Client: My target is an apoptosis inducing membrane protein from Pseudomonadota: MAKYITLDTANDGNVHINTDQILYAETASSTAGDIYLSNGTHKLTVTGTGLTSGFAENVNTALVTAAETSWTNAAVAVSKDGGLVFTSIAIGTV
My starting minibinder is: MTAEELEEELRRLLAEVDSDEDRLIITNLLAYIEYQRNRGQPLSDKEIRIILKAIDRIRRRKAARS

Structure prediction before any mutation:
């Protein structure tokens, strides 16, 4: 059973990402954030606004929360605290 | 570099960084390494490379703030 984080995006709806597939997240700009995948080859790029106000903080907090949760089917929503807006998610290469 | 060496570097860096975002990146990476160890899964060369790049970016951000 896997654990997930969920991003609420305007264009792609609620996107669920299996935490087994995620290494960590990093803010790239006010409009872009990267989620590096554990296959070492791909990342997910989240397009949005206000991302310098806490994208990396909010995503990595969700990942830590998911890792600490005892439920095997835990889904942890990524917070939009800081005024973040998530618009869309696209796959890229590292 | 080994997973143990990465963890040691991440713990040292955790004590040095000033930003909440970088602290949470490091905290998550430490949790990830521990999770993979507990599953008997060694880190791949690609995972190690990405973590080393994350460490380098954190160091550069810290140096730019000095």

Consultant: Every structure and outcome here comes from computation, not from measurement.

Client: Can you tell me whether I25W+Y35K damages the interface?

Consultant: Yes, binding likely suffers badly. In helix 2 of the starting binder, I25 rests against target Y24 and Y35 hydrogen-bonds to target D20. The mutant cannot be placed reliably, so neither substitution can be singled out.

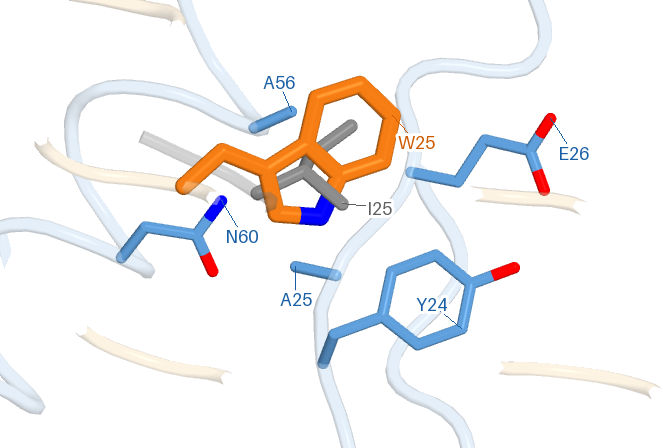
I25W near target Y24 and N60, with the old side chain gray, the new one orange and target residues blue. Throughout, dashed lines are the polar contacts of just the one model drawn; the description keeps to bonds found in a majority of the models.

Client: Does N28Y+R57K reduce affinity?

Consultant: Yes, the predicted drop is large. Binder N28 hydrogen-bonds to the backbone of target L23 and touches N60 and L63. R57, in helix 3, bonds to target Y24 and forms a salt bridge with E26. Added bulk or lysine's shorter reach could matter, but the mutant's position is uncertain.

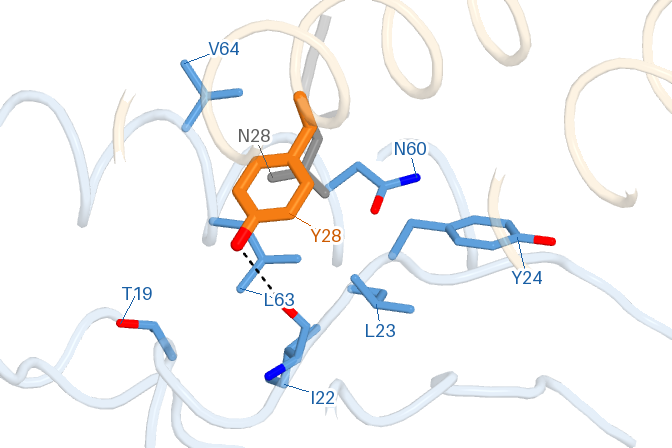
N28Y among target L23, N60 and L63.

Client: I'm tempted to drop E47N. Would I miss a better binder?

Consultant: No, predicted binding declines sharply. In helix 3, the asparagine keeps glutamate's contact with target L23 and adds a hydrogen bond to the S38 backbone, while binder E21 loses touch with target E57. These shifts don't explain so large a loss.

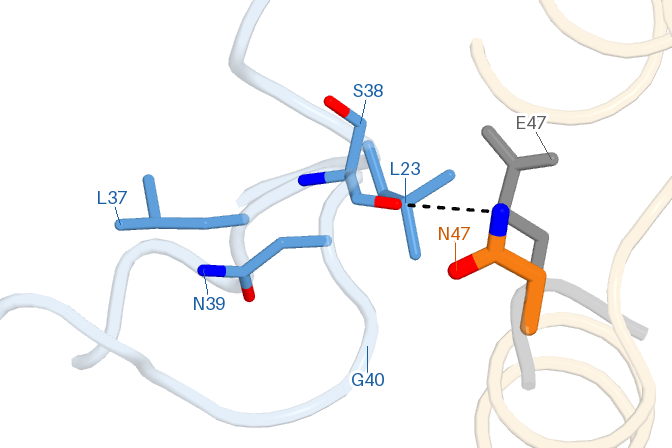
E47N beside target L23 and S38.

Client: Does E4D+D20R harm the interface?

Consultant: No, it likely benefits binding. Binder D20, in helix 2, sits near the like charge of target E57, whereas arginine lies against E57 and forms a salt bridge. Position 4, in helix 1, has no lasting target contact either way. Turning repulsion into attraction plausibly explains the gain, though neither substitution is tested alone. Both carry forward in the new incumbent.

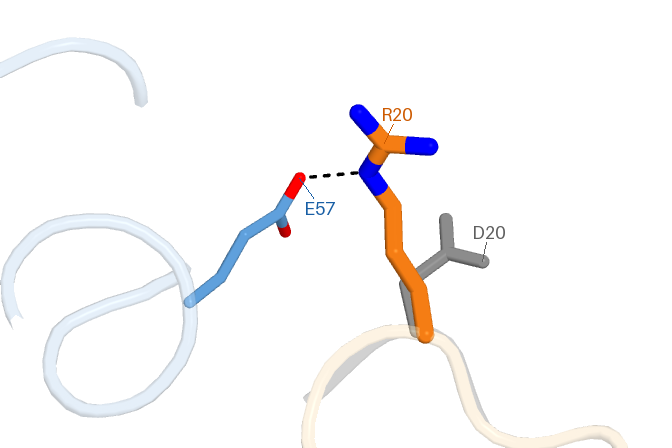
D20R next to target E57.

Client: Does K46F lower the incumbent's affinity?

Consultant: Yes, it is predicted to. Binder K46, in helix 3, touches target G40 and hydrogen-bonds to T41. Phenylalanine only leans on T41, and its greasy ring may suit this polar loop poorly.

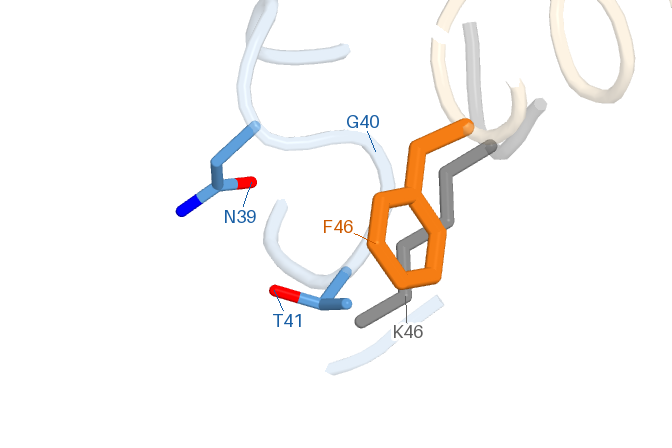
K46F by target G40 and T41.

Client: If I skip Y32H, do I lose a better binder?

Consultant: No, binding is expected to fall steeply. Binder Y32, in helix 2, spans target L23 and S38, but the smaller histidine reaches only L23. Binder N28 also switches its hydrogen bonding from target L23 to N60. Tyrosine's reach may be important.

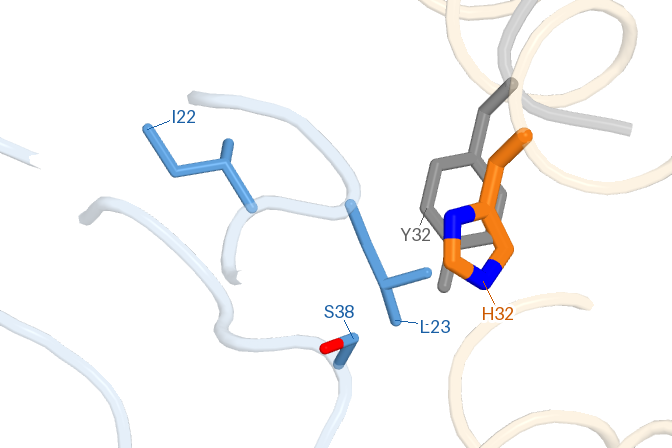
Y32H near target L23 and S38.

Client: Would N28H damage the interface?

Consultant: Yes, binding likely suffers. Histidine preserves the bond to the target's L23 backbone and the L63 contact, but loses N60. The ring probably fits less neatly than asparagine's small amide.

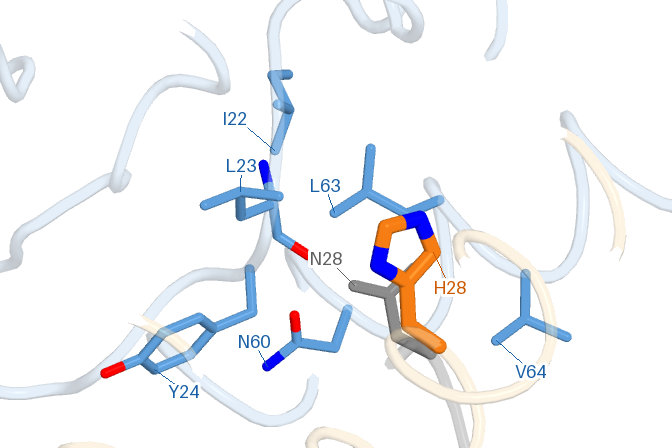
N28H with target L23, N60 and L63.

Client: Does K46Q reduce affinity?

Consultant: No, predicted affinity stays about the same, and the incumbent stands. Glutamine gives up the bond to target T41 and only grazes N39 and G40. That bond therefore looks dispensable, and phenylalanine's trouble more likely lies in its bulky, nonpolar ring.

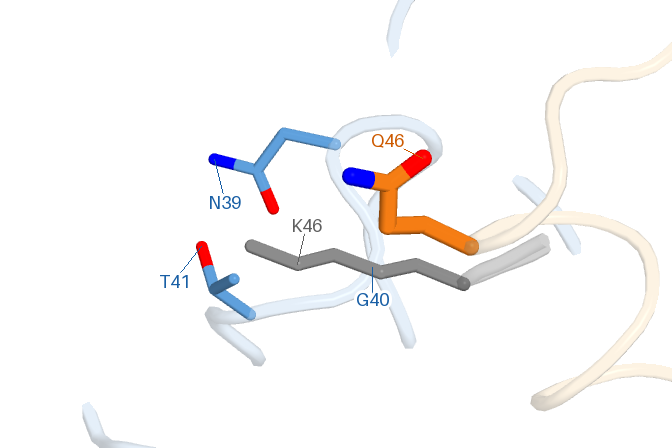
K46Q by target N39, G40 and T41.

Client: Would leaving out Y32F cost me a better binder?

Consultant: No, predicted binding is far weaker. Tyrosine's contacts with target L23 and S38 give way to no dependable arrangement. Only the hydroxyl is removed, which suggests that it matters, although no hydrogen bond from it is evident.

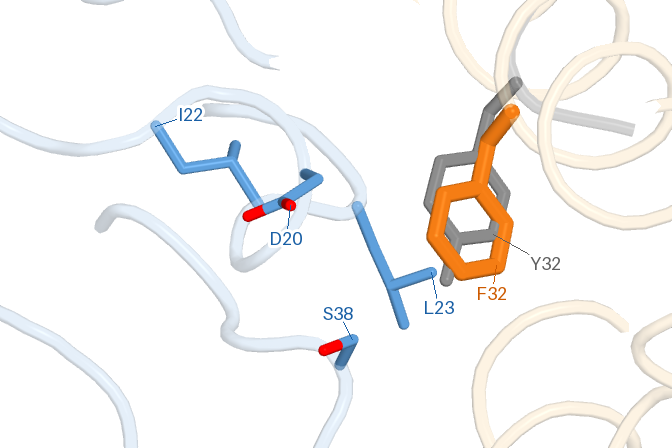
Y32F beside target L23 and S38.

Client: Can you say whether N28F hurts the interface?

Consultant: Yes, binding likely suffers greatly. Phenylalanine touches target L23, Y24 and L63 but cannot bond to the L23 backbone, and binder Y35 loses its bond to target D20. Histidine keeps the backbone bond and loses less, so both polarity and size seem to count.

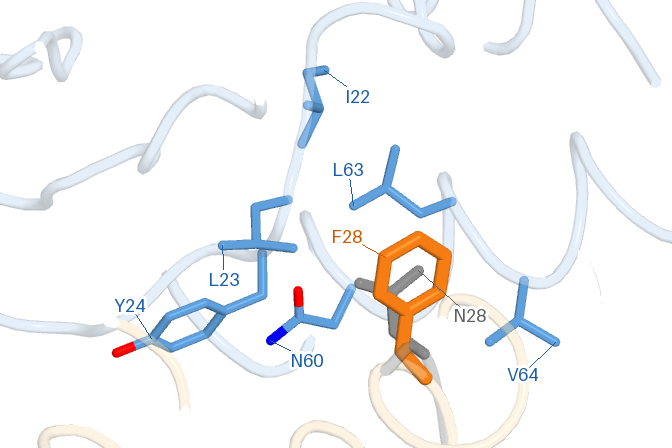
N28F among target L23, Y24 and L63.

Client: Does E21F+E47L weaken affinity?

Consultant: Yes, by a wide predicted margin. Binder E21, in helix 2, lies against target A56 and E57, and E47 against L23. With both acids made hydrophobic, no trustworthy complex emerges, and I can't apportion the blame.

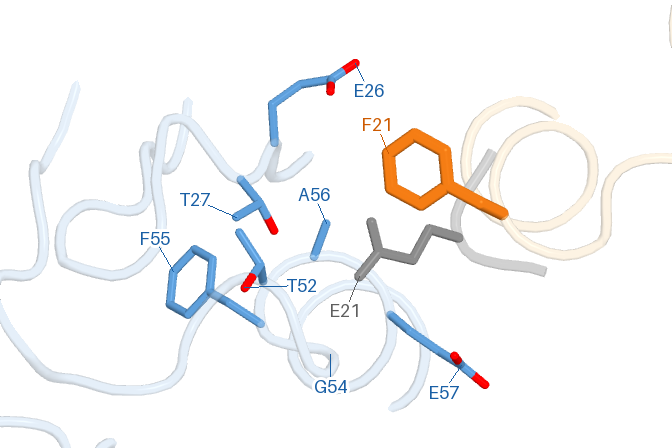
E21F near target A56 and E57.

Client: I'm inclined to drop N28I+R61N. Would I miss an improvement?

Consultant: No, expected binding declines heavily. Isoleucine meets target Y24, N60, L63 and V64 but lacks the backbone bond to L23. In helix 3, shortening R61 removes its salt bridge with target E26. Either loss could be responsible.

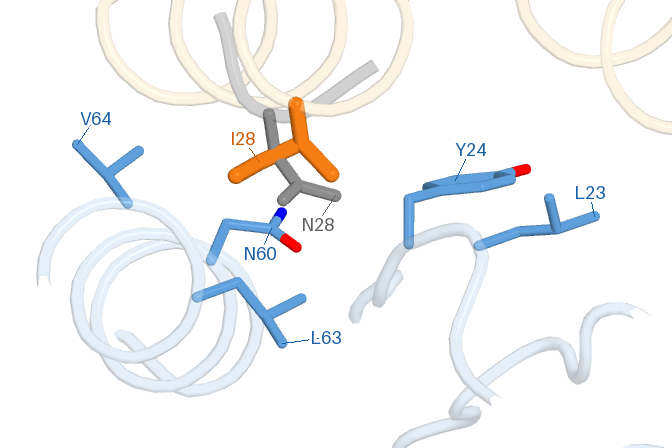
N28I with target Y24, N60, L63 and V64.

Client: Is E21T+Y35R damaging to the interface?

Consultant: No, binding likely holds, so the incumbent stays. Threonine keeps the contact with target A56 but not E57. Arginine trades tyrosine's hydrogen bonds to target D20 and the M1 backbone for a salt bridge with D20. Binder N28 again switches its bonding to target N60, and E47 leaves L23, so neither shift need be harmful. Gains and losses may be cancelling.

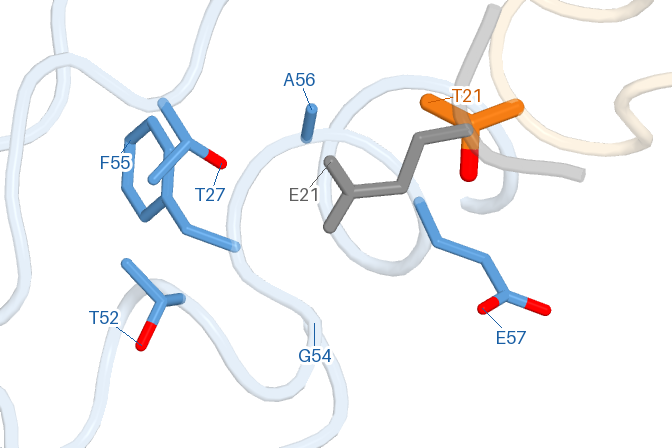
E21T by target A56 and E57.

Client: Does L29Q reduce affinity?

Consultant: Yes, the modelled reduction is large. Binder L29, in helix 2, sits against target Y24, and with glutamine the binder has no reliable placement. A polar amide is probably a poor substitute for leucine against that aromatic ring.

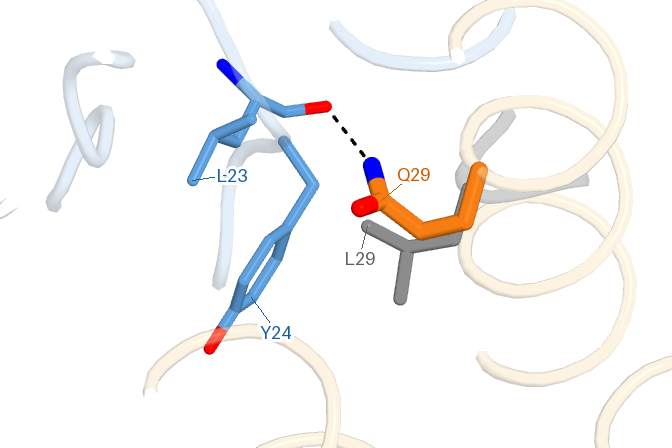
L29Q beside target L23 and Y24.

Client: Suppose I drop I25T. Am I missing a better binder?

Consultant: No, predicted binding is much poorer. Threonine still touches target Y24 and even adds a hydrogen bond to N60. I infer that this cannot repay the loss of isoleucine's larger hydrophobic surface.

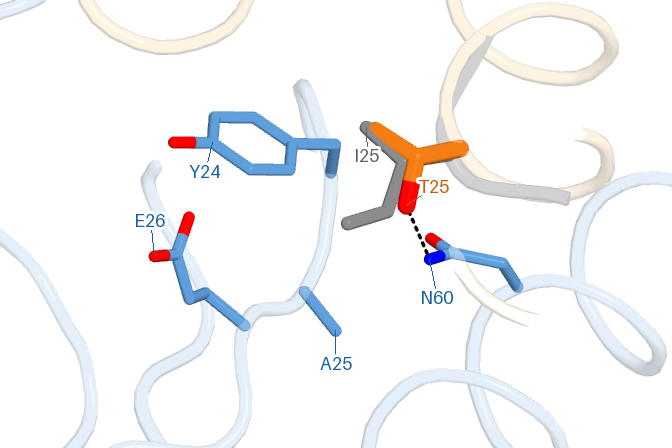
I25T near target Y24 and N60.

Client: Would T27I damage the interface?

Consultant: No, it likely benefits binding, and this mutant becomes the incumbent. Position 27, in binder helix 2, touches target V64 before and after. Isoleucine presumably offers the valine a fuller nonpolar partner than threonine does.

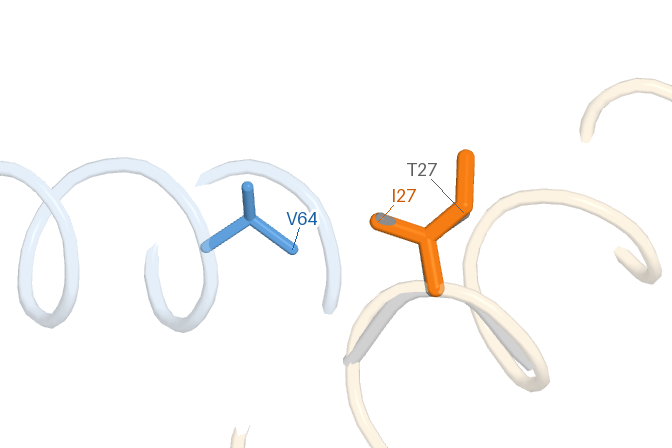
T27I against target V64.

Client: Which design is best overall?

Consultant: The one carrying E4D+D20R+T27I. It is predicted to bind far better than the start, with a confidently modelled interface: MTADELEEELRRLLAEVDSREDRLIIINLLAYIEYQRNRGQPLSDKEIRIILKAIDRIRRRKAARS

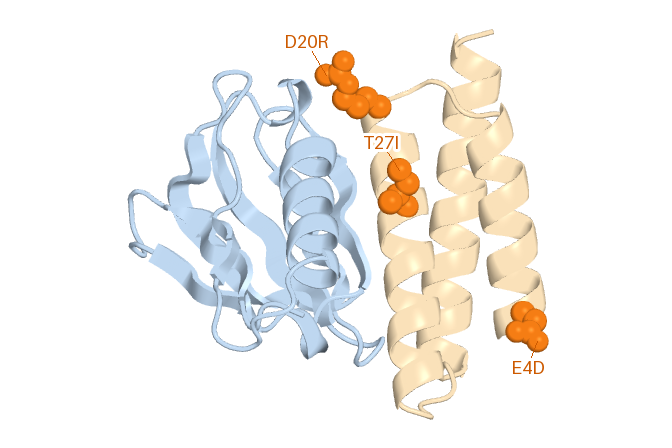
The final complex, with the target pale blue, the binder pale orange and side chains that differ from the start as orange spheres.

Client: So what does this target want from a binder?

Consultant: The predictions favor hydrophobic side chains on helix 2, with I25 and L29 against target Y24 and I27 against V64. They favor a small amide at binder position 28, able to hydrogen-bond to the target's L23 backbone or N60, and a complete tyrosine at 32.

Around that core, they favor positive charge facing the target's acids: binder R20 at E57, and R57 and R61 at E26, though each is only changed alongside another substitution. On helix 3, E47 is best retained, and I50 remains untested against target L23 and Y36. Binder position 46 accepts lysine or glutamine, and 21 and 35 tolerate threonine and arginine together.

They disfavor polar residues at 25 and 29, rings at 28 and 46, and probably an acid at 20. An added hydrogen bond is no guarantee either, since E47N and I25T each gain one and are predicted to bind far worse.